Side-chain swaps in an antibody Fv against an archaeal Roadblock/LAMTOR2 protein

The target is a Roadblock/LAMTOR2 domain-containing protein from Archaea, possibly just one domain of it. All structures and binding effects here are model predictions, not laboratory findings.

Target sequence: MADFAAIESILSEIERNEGVQNCVLVSLAGSFLAGTAPKGVYVDTFASMFAVVIGSADTVAAELKEGLHSVVISTSGGKCLVVRTGRKTVLALRLPASADPGKVEAAIEKYIPRIEESL

Starting design: VH: EVQLVESGGGLVQPGGSLRLSCAASGFTFDDYRMHWVRQATGKGLEWVSGINEYGRTRYPDSVKGRFTISRENAKNSLYLQMNSLRAGDTAVYYCARLYFDGFQGYFAMDVWGQGTTVTVSS VL: DIQMTQSPSTLSASVGDRVTITCRASQSILFFLAWYQQKPGKAPKLLIYKVNILQSGVPSRFSGSGSGTEFTLTISSLQPDDFATYYCKQSYPPYTFGQGTKVEIK

Predicted starting complex, target first:
């Protein structure tokens, strides 16, 4: 089974070091694995929606004959960056509206192997 | 065919312990979230525990600290360790598989076992 | 915890009747609502998930509707196989079920 204490530590490190407001690790089966959701949000249903978002985005990329890198959701309150962290997992990162999702995506690449090792 | 078979129910005194098992077959057990749901005689259904495919567990306040859900993927088995049992824990305990519809973004308990009966009586 | 209240608690009906069961949530659950059927001595069986999507093998006489806090299960023409107890369930942990609606033969 996954080492949730190790994963939670890595997610906390991302939040401290990379300008991320919250992050949530989820499986493509819609399971919450680790992290924190924004205030007032039910983490399990929030997590399941990101699995659908990534699955749909993968389908779009496949029709274009391209590989999916990430998904950015822009809202009135900010941004959510969703990136794949393993074969069956994704990381969803809550960002301020001013953030550059491309810079954040690059900055978190170093954490992805560490997360995958703990799964 | 997908099947879940519970076992381990019985008569136990208040304060006692009991371990329930659920044997799964006909599907890739490792990939599914699993749950325990109980039903007292003549009463409705009450969710009592869940464990996801990566081992993260959840409990309602009524059993938190007393019940421990676990899984043994190599044996296609789900477990519920019940400690500090009370009369209010008397029920039929069902094992249930959680199905995730990745197109709809929804999950529901699509397969249930037949249940195993726990009676807590002084 | 989110409380789920079903009405009526018991319903008497004849074969061929249109049957409606209501489920109310104590706060919005959006579309995170499922319906289960249970016959005496048997485990529950999933009927409908996400308010209105029929589980495979469920007859088309079953339908669901609603959103937010008010939800309805409808059986358009009751059949002998449909005499059972019906439960709604919301999917925000901790998961909670309605108290059940027993549909009996009149």
């Amino acid at each position: 089974m996954a080492d949730f204490a190790a994963i939670e530590s890595i997610l906390s490190e991302i939040e401290r070091n990379e300008g991320v407001q919250n992050c949530v690790l989820v499986s493509l089966a819609g399971s919450f694995l680790a992290g924190t959701a924004p205030k007032g949000v039910y983490v399990d249903t929030f997590a399941s929606m990101f699995a659908v978002v990534i699955g749909s985005a993968d389908t779009v990329a496949a029709e274009l004959k391209e590989g999916l890198h990430s998904v950015v959701i822009s809202t009135s309150g900010g941004k959510c960056l969703v990136v794949r962290t393993g074969r069956k997992t994704v990381l969803a990162l809550r960002l301020p509206a001013s953030a550059d999702p491309g810079k954040v995506e690059a900055a978190i690449e170093k954490y992805i192997p560490r997360i995958e090792e703990s799964l | 065919e997908v099947q879940l078979v519970e076992s381990g129910g019985g008569l136990v005194q208040p304060g006692g312990s009991l371990r329930l098992s659920c044997a799964a077959s006909g599907f890739t057990f490792d990939d599914y979230r699993m749950h325990w749901v109980r039903q007292a005689t003549g009463k409705g259904l009450e969710w009592v525990s869940g464990i996801n495919e990566y081992g993260r567990t959840r409990y309602p306040d009524s059993v938190k600290g007393r019940f421990t859900i676990s899984r043994e993927n190599a044996k296609n088995s789900l477990y519920l360790q019940m400690n500090s049992l009370r009369a209010g824990d008397t029920a039929v305990y069902y094992c249930a598989r959680l199905y995730f519809d990745g197109f709809q973004g929804y999950f529901a308990m699509d397969v249930w076992g037949q249940g195993t009966t726990v009676t807590v009586s002084s | 915890d989110i409380q789920m209240t079903q009405s009526p608690s018991t319903l008497s009906a004849s074969v061929g009747d249109r049957v409606t069961i209501t489920c109310r949530a104590s706060q919005s659950i959006l579309f995170f609502l499922a319906w289960y059927q249970q016959k005496p001595g048997k485990a529950p069986k999933l009927l409908i998930y996400k308010v209105n999507i029929l589980q495979s093998g469920v007859p088309s006489r079953f339908s669901g509707s609603g959103s937010g806090t008010e939800f309805t299960l409808t059986i358009s023409s009751l059949q002998p196989d449909d005499f059972a107890t019906y439960y709604c369930k919301q999917s925000y942990p901790p998961y909670t079920f309605g108290q059940g609606t027993k549909v009996e033969i009149k």

Residues are numbered sequentially along each chain, without an antibody numbering scheme. The starting design lays its heavy-chain CDR-H2 loop across the target's N-terminus and the stretch from Ser27 to Leu33. CDR-H3 reaches the target's Ala29, Gly30 and the helix carrying Ser48, while the light chain sits around target Tyr42 to Met49. Each variant is built on and compared with the working design, the best one so far.

1. What does heavy-chain Y54W do? Tyr54, in CDR-H2, packs against target Ala2, Ser27, Leu33 and Leu119, and its backbone hydrogen-bonds to that of Ala2. Result: The swap is expected to reduce affinity. Tryptophan adds target Thr89 but loses both links to Ala2, suggesting that the larger ring shifts the loop.

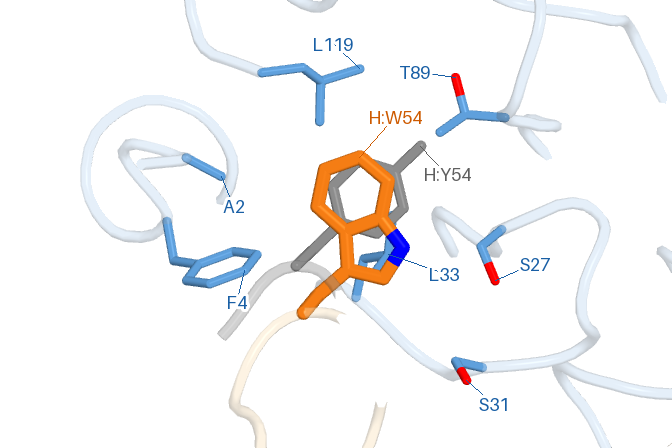
Heavy-chain Y54W near target Ala2, Leu33 and Thr89, with the old side chain gray, the new one orange and target residues blue. Each close-up shows one of several predicted models, with close polar atoms joined by dashes; only those that persist from model to model count as bonds in the text.

2. How does heavy-chain F100I + F107K fare? In CDR-H3, Phe100 lies against target Ala29, Gly30, Ser48 and Ala51, and Phe107 against Ser48. Result: The pair is expected to reduce affinity greatly. No reliable binding arrangement emerges, so the contacts cannot show which swap is responsible.

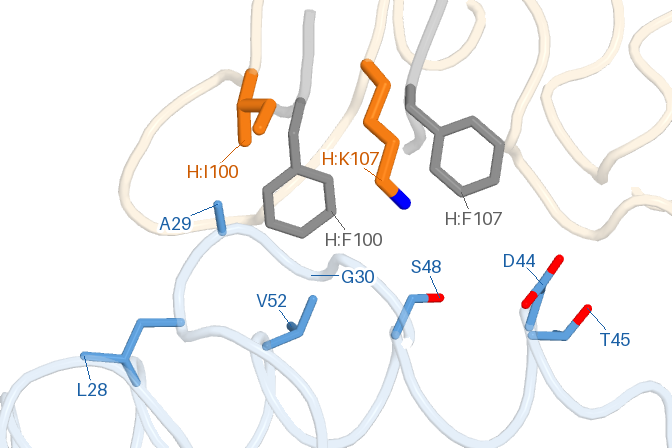
Heavy-chain F100I + F107K near target Ala29, Gly30 and Ser48.

3. What about heavy-chain F100I alone? The Phe100 ring bridges the target's Ala29–Gly30 loop and the neighboring helix. Result: This too is expected to reduce affinity sharply. Isoleucine only grazes target Ala29, and heavy-chain Tyr54 stops packing against target Ala2. These small target residues probably suit a broad, flat ring better than a short, branched side chain.

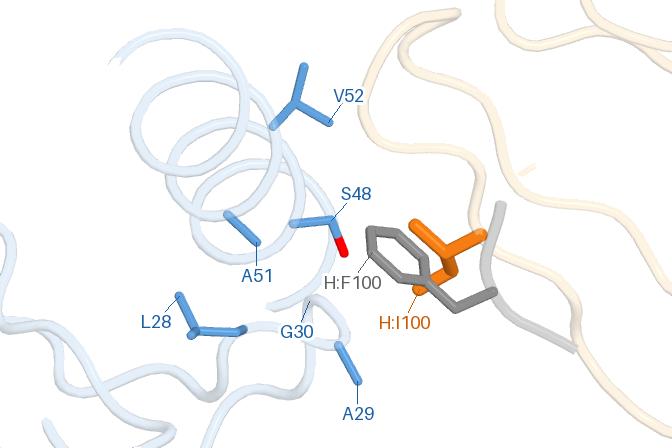
Heavy-chain F100I near target Ala29, Gly30, Ser48 and Ala51.

4. What comes of heavy-chain Y54E + G102D with light-chain Y92L? Tyr54 covers target Leu33 and its neighbors, Gly102 skims target Val52, and Tyr92 rests on target Tyr42 and Thr45. Result: The variant is expected to reduce affinity greatly and cannot be placed reliably on the target. Putting two acids near nonpolar surfaces may be costly, but no swap is isolated.

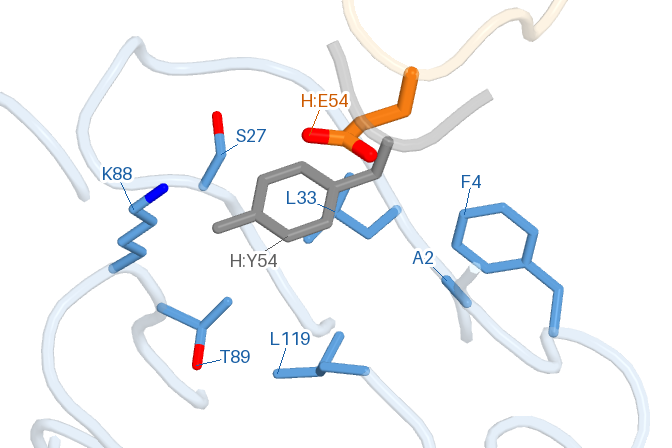
Heavy-chain Y54E near target Ala2, Leu33 and Leu119.

5. How does light-chain Q27I compare? Gln27, in CDR-L1, hydrogen-bonds to target Tyr42. Result: Affinity is expected to stay about the same. Isoleucine hardly reaches Tyr42, and light-chain Phe32 loses target Met49, so neither original contact seems essential.

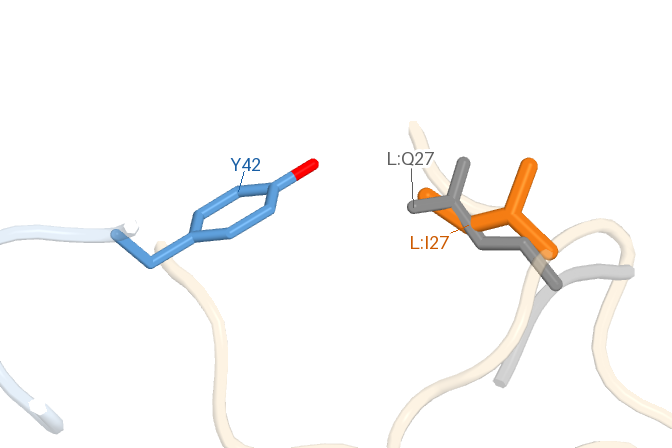
Light-chain Q27I beside target Tyr42.

6. What follows from heavy-chain F103L? Phe103, in CDR-H3, only brushes target Val52. Result: Little change in affinity is expected. Leucine makes the same marginal contact, consistent with a position outside the main interface.

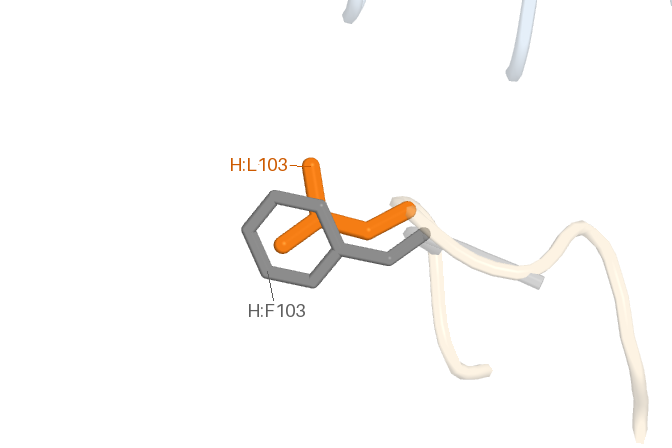
Heavy-chain F103L, with no target residue close enough to draw.

7. What is the effect of heavy-chain N52D? Asn52 packs against target Ser31 and hydrogen-bonds to the backbone of target Phe32. Result: Aspartate is expected to reduce affinity. It scarcely meets Ser31, and although heavy-chain Arg56 picks up a bond to the Phe32 backbone, heavy-chain Arg33 and Tyr54 each lose a hydrogen bond. The likely problem is that aspartate cannot donate a hydrogen bond as the amide can.

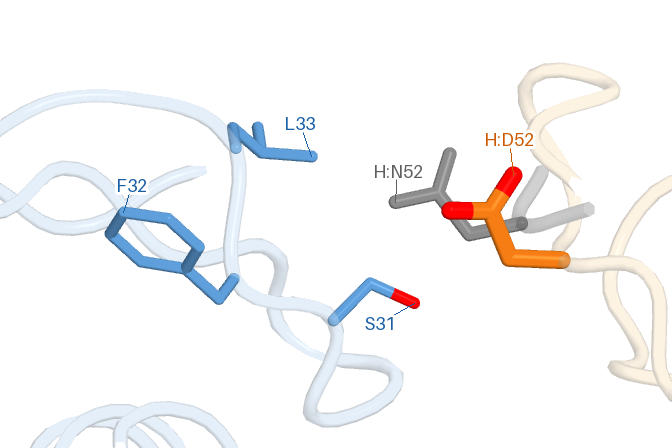
Heavy-chain N52D near target Ser31, Phe32 and Leu33.

8. How does heavy-chain D31G + G55S with light-chain P93L fare? Asp31 forms a salt bridge with target Lys88, Gly55 skims target Met1 and Phe4, and Pro93 rests on target Asp44. Result: The combination is expected to enhance affinity and becomes the working design. Gly31 and Ser55 make no lasting contact, while Leu93 keeps Asp44. Heavy-chain Arg58, Phe100 and Phe107 gain packing against target Phe32, Val52 and Thr45, respectively, but heavy-chain Tyr54 loses target Ala2 and Arg56 loses its salt bridge to target Glu8. The added packing may outweigh the losses, though no single swap can be credited.

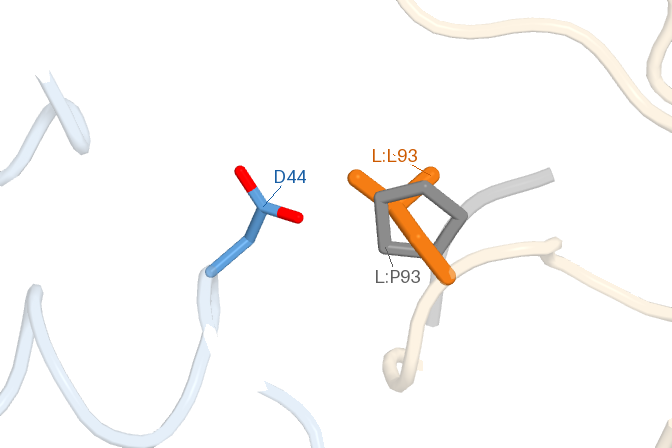
Light-chain P93L beside target Asp44.

9. What does light-chain Y92N do? Tyr92, in CDR-L3, lies against target Tyr42 and Thr45. Result: Affinity is expected to remain similar, so tyrosine stays. Asparagine still packs against Tyr42 and hydrogen-bonds to Thr45, which may compensate for the missing ring.

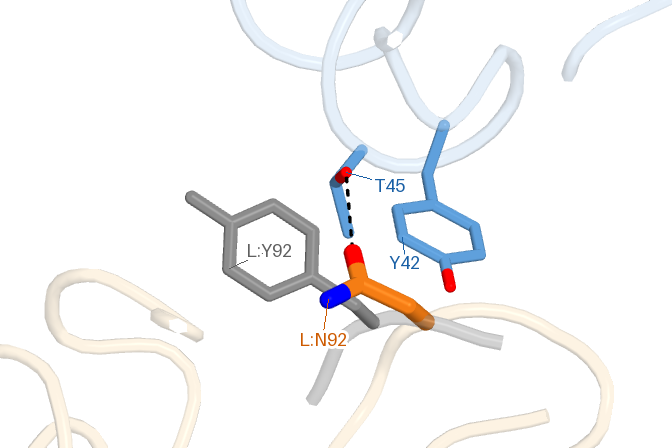
Light-chain Y92N near target Tyr42 and Thr45.

10. What comes of heavy-chain Y54I + F100I + G102L? Tyr54 now touches target Phe4 and Leu33, Phe100 covers target Ala29, Gly30 and Val52, and Gly102 skims Val52. Result: These swaps are expected to reduce affinity greatly. Ile54 keeps both partners and Leu102 gains target Leu28 and Ala51, but Ile100 again only grazes Ala29. Given variant 3, losing the Phe100 ring is the likeliest cause.

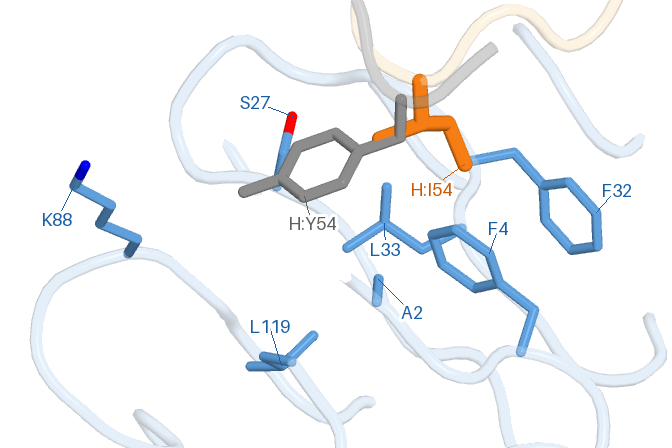
Heavy-chain Y54I near target Phe4 and Leu33.

11. What happens with heavy-chain F107G? Phe107 currently packs against target Thr45. Result: Glycine is expected to reduce affinity. It makes no persistent contact, and removing the ring probably leaves a gap or loosens CDR-H3.

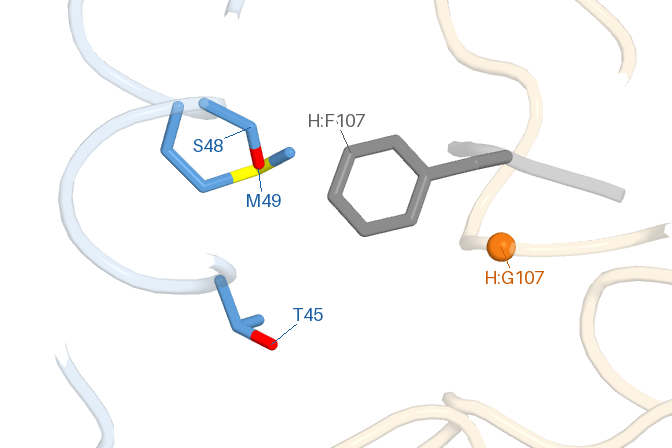
Heavy-chain F107G near target Thr45, Ser48 and Met49.

12. How does heavy-chain R33Q compare? Arg33, in CDR-H1, hydrogen-bonds to the backbone of target Ala29 and Gly30 and packs against target Ser31. Result: Glutamine is expected to enhance affinity and joins the working design. It hydrogen-bonds to Ser31, while heavy-chain Phe107 moves from target Thr45 to Gly30 and Phe100 loses target Val52. The bonds from heavy-chain Arg56 to target Glu8 and light-chain Gln27 to target Tyr42 return. A shorter, neutral side chain may fit this uncharged loop more easily.

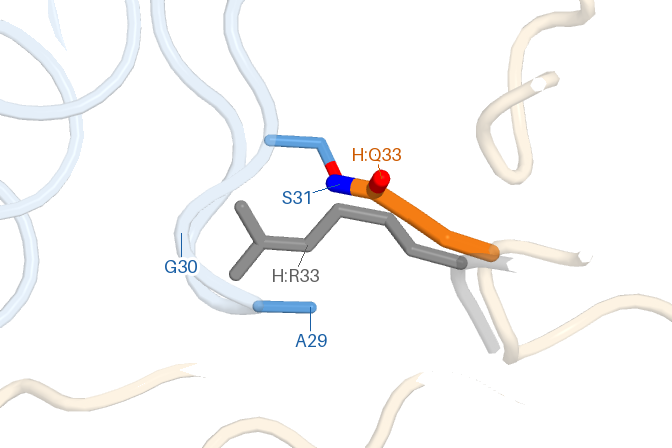
Heavy-chain R33Q near target Ala29, Gly30 and Ser31.

13. What follows from heavy-chain S55G with light-chain L93G? Ser55 at most brushes target Met1 and Phe4, and Leu93 rests on target Asp44. Result: The pair is expected to enhance affinity and is carried forward. Neither glycine makes much contact, but heavy-chain Tyr54 regains its packing and backbone bond with target Ala2, and Arg56 adds target Phe32. Heavy-chain Phe100 loses target Ser48, and light-chain Gln27 loses its hydrogen bond. Glycine may let CDR-H2 turn snugly against the target's N-terminus, although the two swaps are not separated.

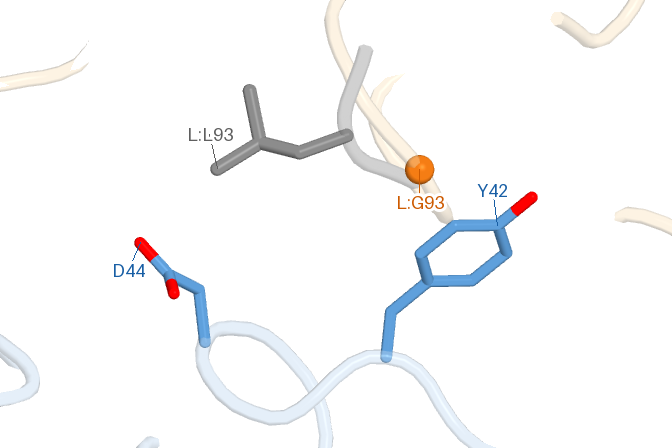
Light-chain L93G near target Tyr42 and Asp44.

14. What is the effect of heavy-chain Y54F + R58Y with light-chain Y92H? Tyr54 has its original contacts, Arg58 packs against target Phe32 and forms a salt bridge with target Asp44, and Tyr92 holds target Tyr42 and Thr45. Result: Together they are expected to reduce affinity. Phe54 and His92 preserve their contacts, whereas Tyr58 leaves Phe32 and meets Asp44 through packing and a hydrogen bond. The lost charge pairing is a plausible but unproven cause.

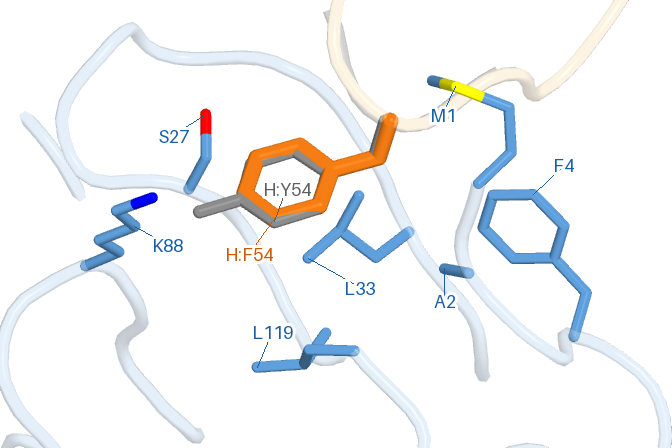
Heavy-chain Y54F near target Ala2, Ser27, Leu33 and Leu119.

15. How does heavy-chain Y54E + R58F + F107L fare? Tyr54 holds target Ala2, Ser27, Leu33 and Leu119, Arg58 holds target Phe32 and Asp44, and Phe107 touches target Gly30. Result: This variant is expected to reduce affinity severely. Glu54 pairs with target Lys88 and packs against Phe4 and Leu33, Phe58 spreads over target Phe32 and Tyr42 to Asp44, and Leu107 moves to Asp44. Light-chain Tyr92 loses its contacts. The new contacts apparently cannot replace the Ala2 backbone bond, Asp44 salt bridge and light-chain packing.

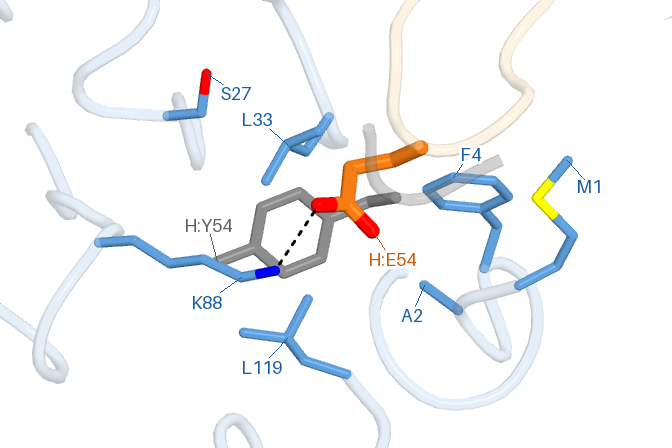
Heavy-chain Y54E near target Phe4, Leu33 and Lys88.

16. What comes of heavy-chain G55K + F107Y with light-chain Y92K? Gly55 skims target Met1 and Phe4, Phe107 touches target Gly30, and Tyr92 packs against target Tyr42 and Thr45. Result: The set is expected to reduce affinity greatly. Tyr107 adds hydrogen bonds to the target backbone from Ala29 to Ser31, but Lys55 finds no stable partner and Lys92 keeps only a backbone bond to Thr45. Heavy-chain Tyr54 loses target Ala2 and Leu119. Lost packing on both chains may outweigh the added bonds.

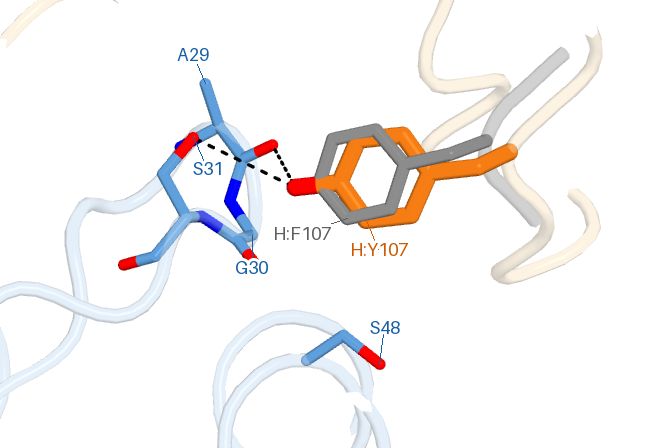
Heavy-chain F107Y near target Ala29, Gly30 and Ser31.

17. What does heavy-chain Q33G + G55D do? Gln33 hydrogen-bonds to target Ser31, and Gly55 lies near target Met1 and Phe4. Result: The swaps are expected to reduce affinity and are not kept. Neither new residue holds a contact, and heavy-chain Tyr54 trades target Ala2 and Leu119 for Phe4. The missing Ser31 bond, a shifted CDR-H2 or both could be responsible.

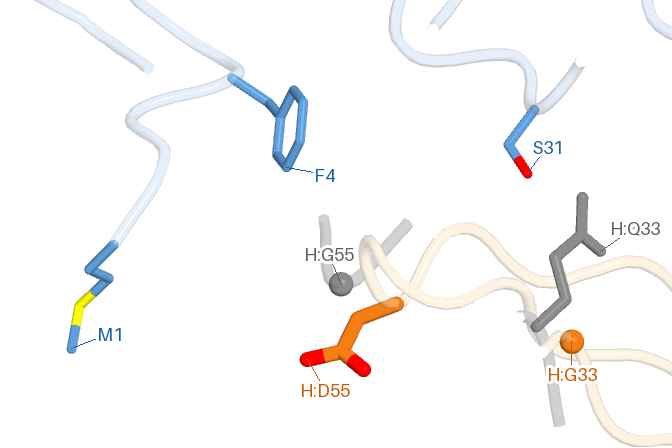
Heavy-chain Q33G + G55D near target Met1, Phe4 and Ser31.

The best design overall is variant 13, which is expected to enhance affinity greatly over the start and has a confidently modelled interface. Its net swaps are heavy-chain D31G + R33Q and light-chain P93G, with heavy-chain position 55 back at glycine.

Final design: VH: EVQLVESGGGLVQPGGSLRLSCAASGFTFDGYQMHWVRQATGKGLEWVSGINEYGRTRYPDSVKGRFTISRENAKNSLYLQMNSLRAGDTAVYYCARLYFDGFQGYFAMDVWGQGTTVTVSS VL: DIQMTQSPSTLSASVGDRVTITCRASQSILFFLAWYQQKPGKAPKLLIYKVNILQSGVPSRFSGSGSGTEFTLTISSLQPDDFATYYCKQSYGPYTFGQGTKVEIK

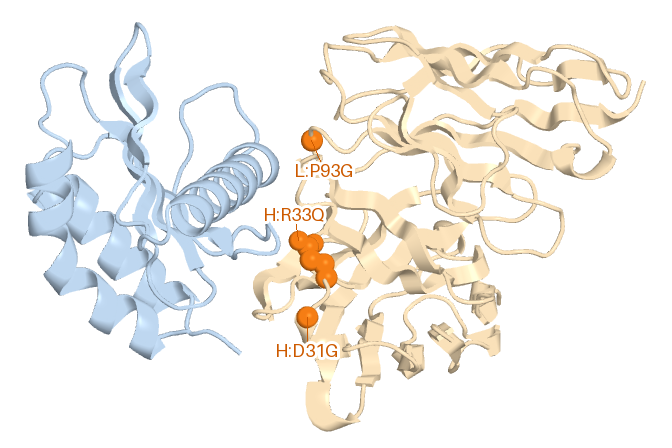
The whole final complex, with the target pale blue, the binder pale orange and side chains that differ from the start as orange spheres.

For this target, the predictions favor aromatic rings at heavy-chain Phe100 and Phe107, over target Ala29, Gly30 and the adjacent helix, and at heavy-chain Tyr54, against target Ala2, Leu33 and Leu119. Around target Ser31, they favor neutral amides at heavy-chain Gln33 and Asn52, with Glu53 retained as a hydrogen-bond partner. Heavy-chain Arg56 and Arg58 pair with target Glu8 and Asp44, though neither is tested alone. Glycine seems to suit heavy-chain position 55, since every replacement accompanies loss of the bond to target Ala2.

Light-chain Tyr92 covers target Tyr42 and Thr45, and asparagine is tolerated there. Light-chain position 27 and heavy-chain position 103 also accept the swaps tried, and the salt bridge to target Lys88 appears dispensable. The predictions disfavor heavy-chain isoleucine at 100 most clearly, followed by aspartate at 52, tryptophan at 54 and glycine at 107. Variants with glutamate at heavy-chain 54 or a charge at 55 also fare poorly, though always alongside other swaps.